# Mutations in an antibody Fv against Perkinsus olseni endoplasmic reticulum protein 29

The target was endoplasmic reticulum protein 29 from Perkinsus olseni, possibly a single domain of it.

Target sequence: MTIEWKRWRVALQRLVQEYFSSDSSERRAELLKEVKASSDQYKEHDLAKFYPTILEKVSVKGEEYCAKELTRITSMLDKTKDSINEDKREEMRGKTQVLNVCKAAAEAASKSGDEL

Starting Fv, numbered sequentially along each chain: VH: EVQLQQSGPELVQPGASVKISCKTSGYTFTSYIVHWVKQSHGKSLEWIGGIYPRNGTTSYKQSFKDKATLTVDKSSSTAYMELNSLTSEDSAVYYCATGYLAYWGQGTLVTVSA VL: DILLTQSPAILSVSPGERVSFSCRASQSVDNYLHWFQQRINGSPRLLIEYVFNLASGIPSRFSGSGSGTDFTLTINSVESEDIADYYCQQDEYDPDTFGSGTKLEIK

The structures and outcomes here were computed rather than measured, so real binding may differ.

1. Heavy Y100G sharply lowered predicted affinity relative to the starting design. This CDR-H3 tyrosine had lain against target K61, E64 and K68 and hydrogen-bonded to the backbone of K61 and Y65. With glycine, the complex could not be modelled reliably, suggesting that the side chain was an anchor.

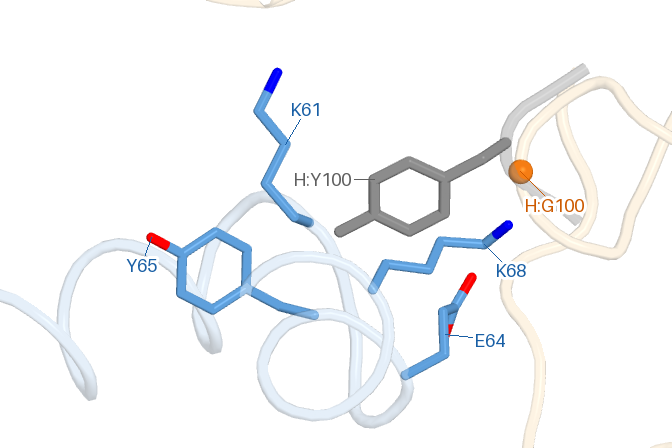
Heavy Y100G beside target K61, E64, Y65 and K68, with the old side chain gray, the new one orange and the target's residues blue. Throughout, dashed lines are the polar contacts of just the one model drawn; only those that persist from model to model count as bonds in the text.

2. With heavy G99M, predicted affinity fell. The CDR-H3 glycine had only grazed target E64, and methionine found no lasting contact, while heavy Y52 lost its packing on target S59. The loop may have had little room for a side chain here.

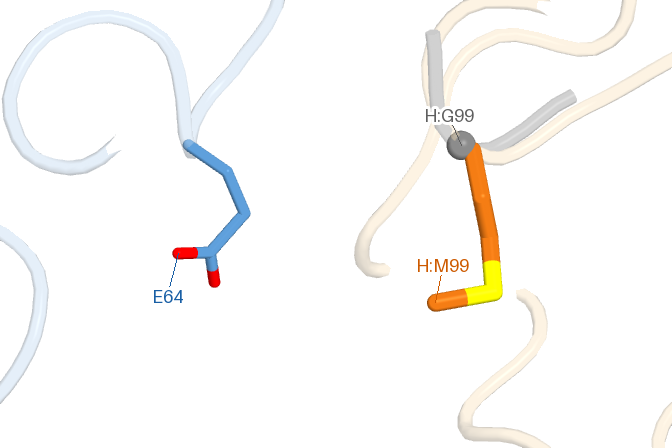
Heavy G99M near target E64.

3. Heavy R54Y + light N53F caused a large fall in predicted affinity. Heavy R54, in CDR-H2, had formed salt bridges with target D23 and E63, despite lying near the positive R28. Light N53, in CDR-L2, had touched target T71 and hydrogen-bonded to S75. The aromatic pair gave no dependable binding geometry, and either lost polar side chain could have been responsible.

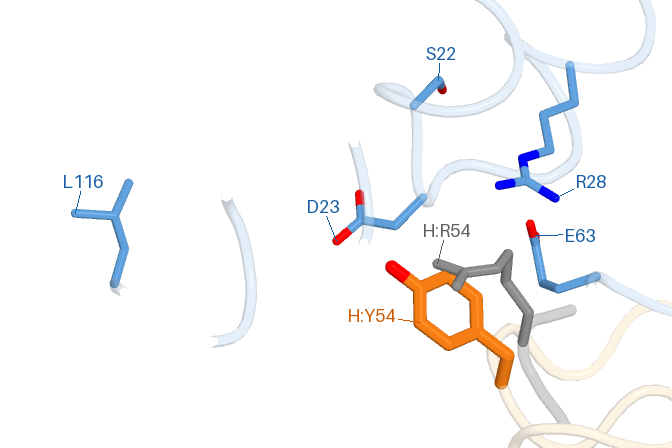
Heavy R54Y with target S22, D23, R28, E63 and L116.

4. Light D94E left predicted affinity essentially unchanged, and the starting design remained the running best. Neither acid at this CDR-L3 position made a persistent contact with the target, so the extra methylene probably had little to affect.

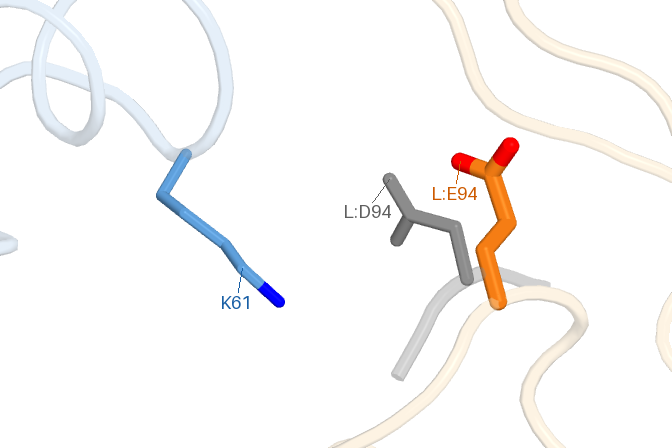
Light D94E and target K61.

5. Predicted affinity dropped steeply with light F52R. The CDR-L2 phenylalanine had rested on target K79, and the arginine variant could not be placed with confidence. A ring can pack along a lysine's hydrocarbon stem, whereas arginine would bring a like charge, a plausible reason for the loss.

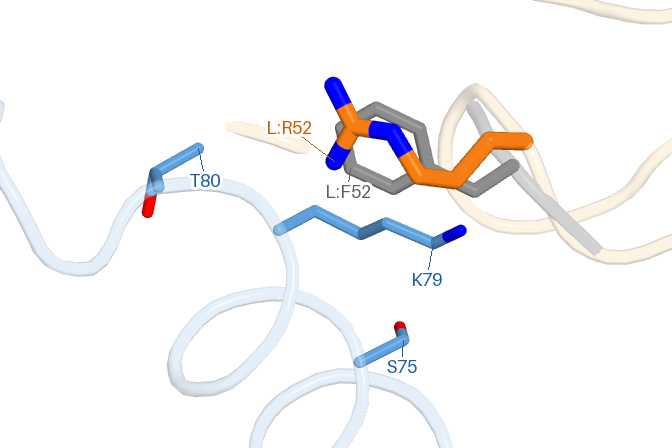
Light F52R, overlaid on the earlier design's pose, with target S75, K79 and T80.

6. Heavy N55T + light D96Y raised predicted affinity greatly, and this variant became the running best. In CDR-H2, asparagine had packed only on target S25, whereas threonine also reached D23 and R28. In CDR-L3, an aspartate with no stable contact gave way to a tyrosine that hydrogen-bonded to target K61. Nearby, heavy Y52 gained a hydrogen bond to the backbone of target E63, and heavy S31 traded its backbone-to-backbone bond with E63 for another hydrogen bond to that residue. Both mutations added contacts, so neither could take the credit alone.

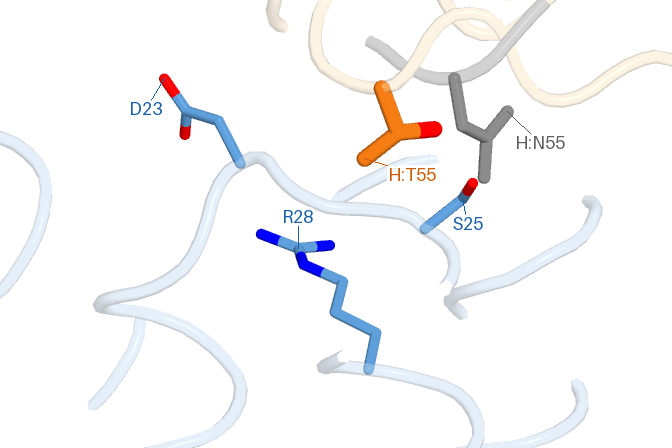
Heavy N55T among target D23, S25 and R28.

7. Heavy I33V + light F52G brought predicted affinity far below the running best. The CDR-H1 isoleucine had covered target V60, K61 and G62, but the shorter valine reached only K61. Glycine at light 52 gave up the packing on target K79. Both mutations removed nonpolar surface, though their shares of the loss could not be separated.

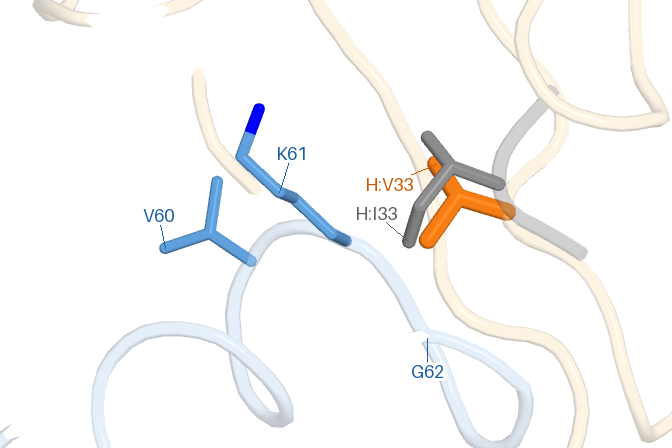
Heavy I33V against target V60, K61 and G62.

8. Heavy T55D reduced predicted affinity. Where threonine had packed on target D23, S25 and R28, aspartate just brushed S25, and heavy Y52 lost its bond to the backbone of target E63. The nearby R28 did not yield a salt bridge. The site seemed to suit a small neutral residue better, perhaps because target D23 repelled another acid.

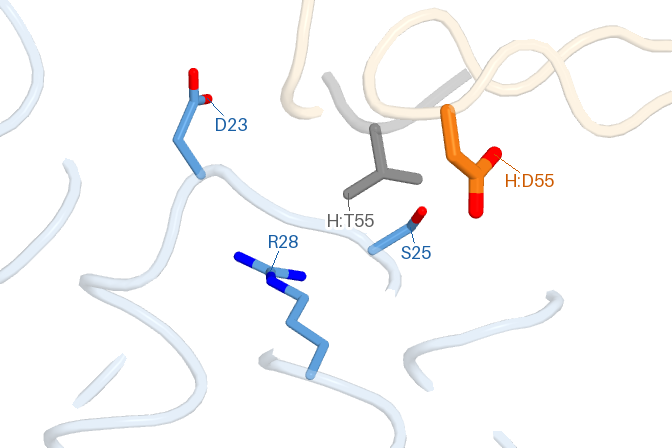
Heavy T55D with target D23, S25 and R28.

9. A large fall in predicted affinity followed light Y32H. The CDR-L1 tyrosine had packed on and hydrogen-bonded to both target E69 and R72. Histidine kept those interactions with R72 but lost E69, and some heavy CDR-H2 contacts also slipped. The smaller, more polar ring was apparently a poor substitute, though this variant could not show whether packing or hydrogen bonding mattered more.

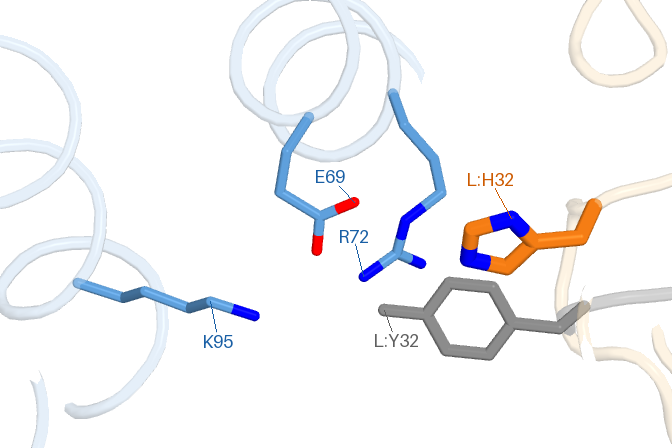
Light Y32H near target E69, R72 and K95.

10. For heavy Y52K + light Y50E, predicted affinity fell a long way. Heavy Y52, in CDR-H2, had packed on target G62 and E63 and hydrogen-bonded to R28 and E63. Light Y50, in CDR-L2, had lain against target K68 and R72. Although each new charge had an opposite charge nearby, no credible complex emerged. Losing either ring, or both, may have cost more than charge pairing could return.

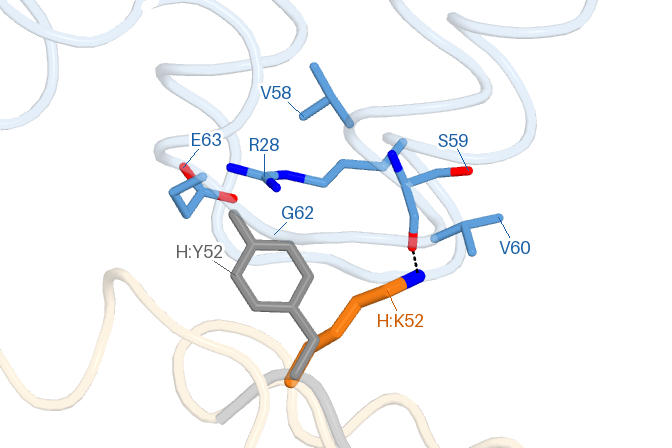
Heavy Y52K with target R28, V58, S59, V60, G62 and E63.

11. Light Y32N cut predicted affinity severely. Asparagine lost the tyrosine's contacts with target E69 and made only glancing contact with R72. The amide could form hydrogen bonds in principle, but was probably too short and polar to fill the space the ring had occupied.

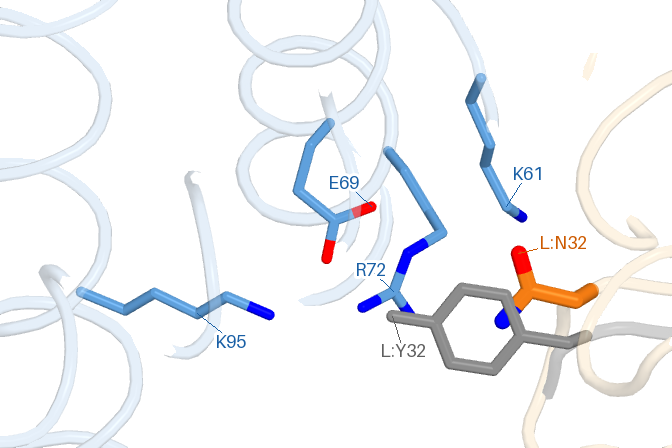
Light Y32N alongside target K61, E69, R72 and K95.

12. Predicted affinity declined with heavy S31T + heavy Y52W. The CDR-H1 serine had hydrogen-bonded to target E63, while threonine only skimmed G62, E63 and E64. Tryptophan extended the packing at heavy 52 to target V58 and S59 but lost the hydrogen bonds to R28 and E63. Broader packing apparently did not make up for the polar contacts lost across the two positions.

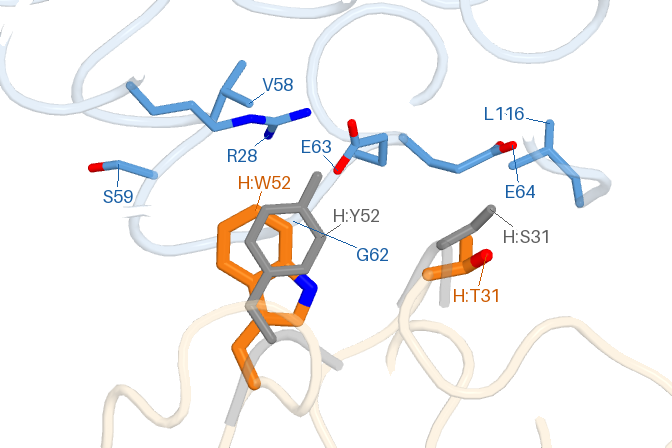
Heavy S31T and heavy Y52W with target R28, V58, S59, G62, E63, E64 and L116.

13. Heavy Y52F also lowered predicted affinity. Phenylalanine still packed on target G62 and E63, but the hydrogen bonds to R28 and E63 were gone. Since only the hydroxyl had been removed, this suggested that it did useful work here, consistent with the lysine and tryptophan variants.

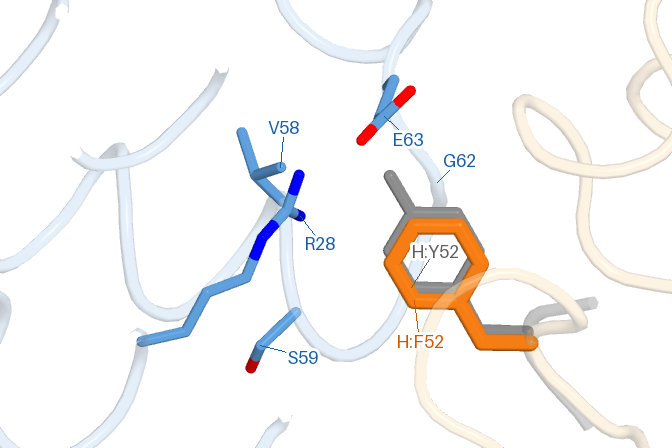
Heavy Y52F beside target R28, V58, S59, G62 and E63.

14. With light Y32L, predicted affinity held about level, and the running best was retained. Leucine packed on target R72 but lost E69 and the tyrosine's hydrogen bonds, and light Y96 lost its bond to target K61. Those bonds therefore looked dispensable. Set beside histidine and asparagine, leucine suggested that light 32 mainly needed hydrophobic bulk against R72, something the contacts alone did not reveal.

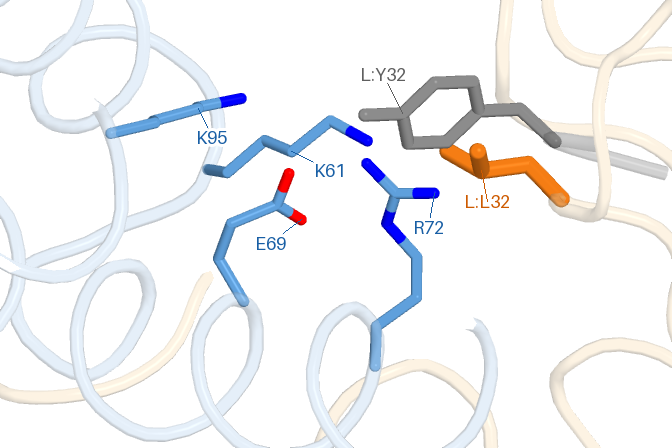
Light Y32L with target K61, E69, R72 and K95.

15. Predicted affinity rose with heavy Y100F, which was carried forward in the running best. The tyrosine's hydrogen bonds to the target backbone at K61 and Y65 disappeared, as did its packing on K61. Phenylalanine stayed against target E64 and K68 and now packed on Y65. The ring seemed to be what counted, and the hydroxyl may not have repaid the cost of leaving water.

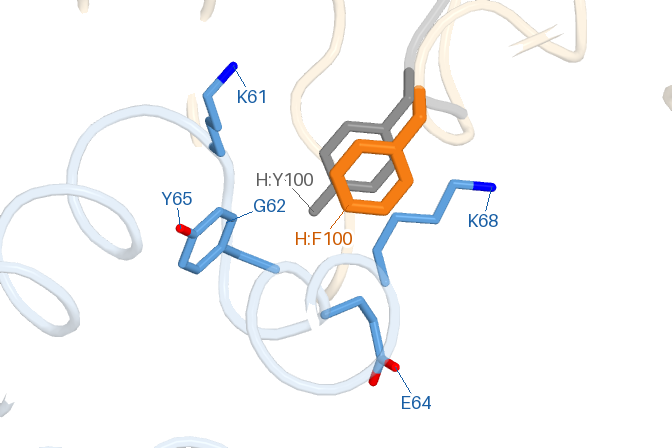
Heavy Y100F amid target K61, G62, E64, Y65 and K68.

16. Heavy F100D sent predicted affinity down sharply. The packing on target E64, Y65 and K68 vanished. Aspartate made a hydrogen bond to E64 through its backbone, but placed its negative charge close to that glutamate. As with glycine, the missing ring was a likely cause, here compounded by repulsion.

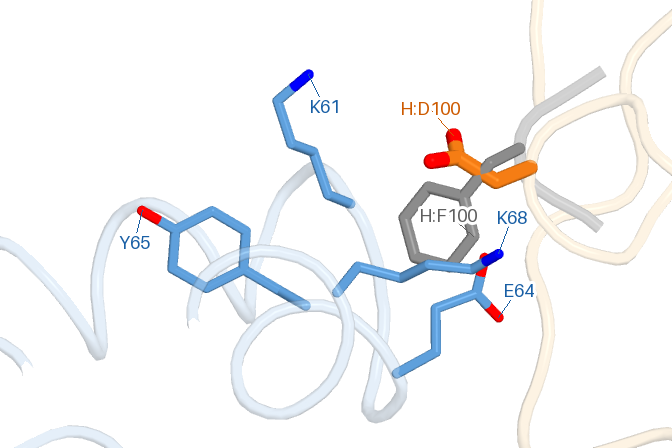
Heavy F100D next to target K61, E64, Y65 and K68.

17. Heavy F100Y + light D91L produced a fall in predicted affinity. The restored tyrosine packed on target E64 and K68 and made a backbone hydrogen bond to E64, but no longer packed on Y65. Light D91, in CDR-L3, had held target K61 through a salt bridge and a backbone hydrogen bond, whereas leucine scarcely reached it. New contacts from heavy Y27 and Y32 to target L116 did not compensate. Tyrosine had already fared worse than phenylalanine at heavy 100, so the cost of light D91L itself remained uncertain.

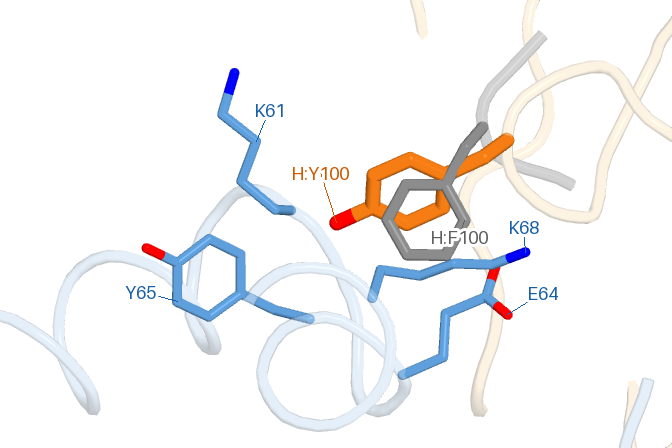
Heavy F100Y with target K61, E64, Y65 and K68.

18. Light Y32N, now in the background containing heavy F100, again lowered predicted affinity by a wide margin. The tyrosine's packing and hydrogen bonds with target E69 and R72 shrank to a faint contact with R72. The improved CDR-H3 did not appear to relieve the need for bulk at this position.

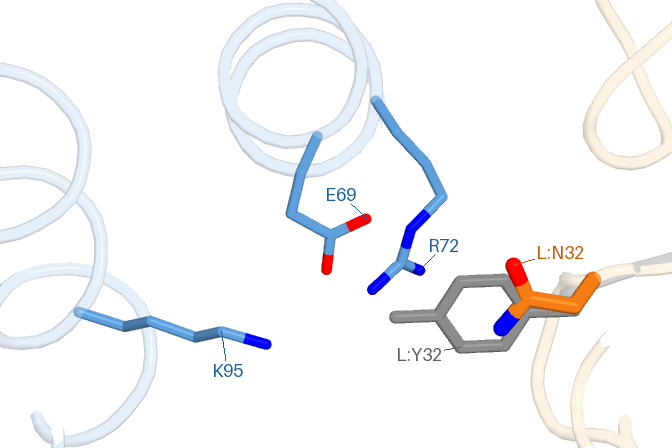
Light Y32N by target E69, R72 and K95.

The best design overall was variant 15, carrying heavy N55T + heavy Y100F + light D96Y. Its interface was modelled with confidence, and its predicted affinity was far above that of the starting design.

Final sequence: VH: EVQLQQSGPELVQPGASVKISCKTSGYTFTSYIVHWVKQSHGKSLEWIGGIYPRTGTTSYKQSFKDKATLTVDKSSSTAYMELNSLTSEDSAVYYCATGFLAYWGQGTLVTVSA VL: DILLTQSPAILSVSPGERVSFSCRASQSVDNYLHWFQQRINGSPRLLIEYVFNLASGIPSRFSGSGSGTDFTLTINSVESEDIADYYCQQDEYDPYTFGSGTKLEIK

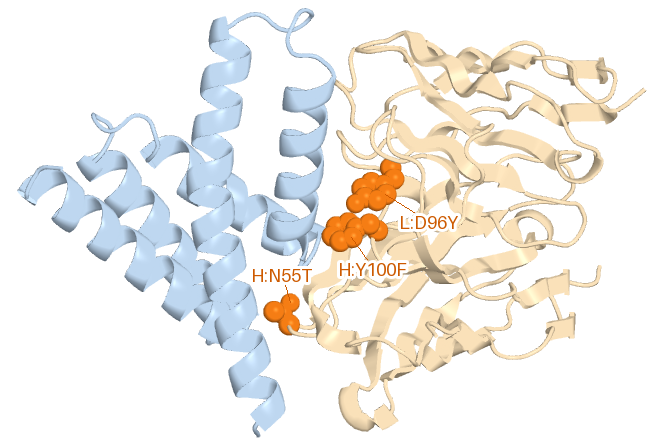
The whole final complex, with the target pale blue, the Fv pale orange and the side chains that differ from the start as orange spheres.

On this highly charged target, the predictions favored nonpolar side chains laid against the long lysine, arginine and glutamate side chains. Heavy 100 did best with phenylalanine against target E64, Y65 and K68. Light 32 needed tyrosine or leucine against target R72, and light 52 was best left as phenylalanine on target K79. Heavy I33 and light Y50 added packing, though they were changed only in pairs.

Polar groups were favored at particular sites. Heavy 52 preferred tyrosine, with hydrogen bonds to target R28 and E63, and heavy 55 preferred threonine to aspartate beside target D23, S25 and R28. The largest predicted gain paired that threonine with light Y96, which reached target K61. Heavy S31 and R54 at target E63, light N53 at target S75 and light D91 at target K61 also appeared worth keeping, although no variant isolated them.

The predictions argued against replacing an interface ring with a charge or with glycine, putting histidine or asparagine at light 32, or adding bulk at heavy G99. Hydrogen bonds had to be judged site by site: removing a tyrosine hydroxyl lowered predicted affinity at heavy 52 and raised it at heavy 100.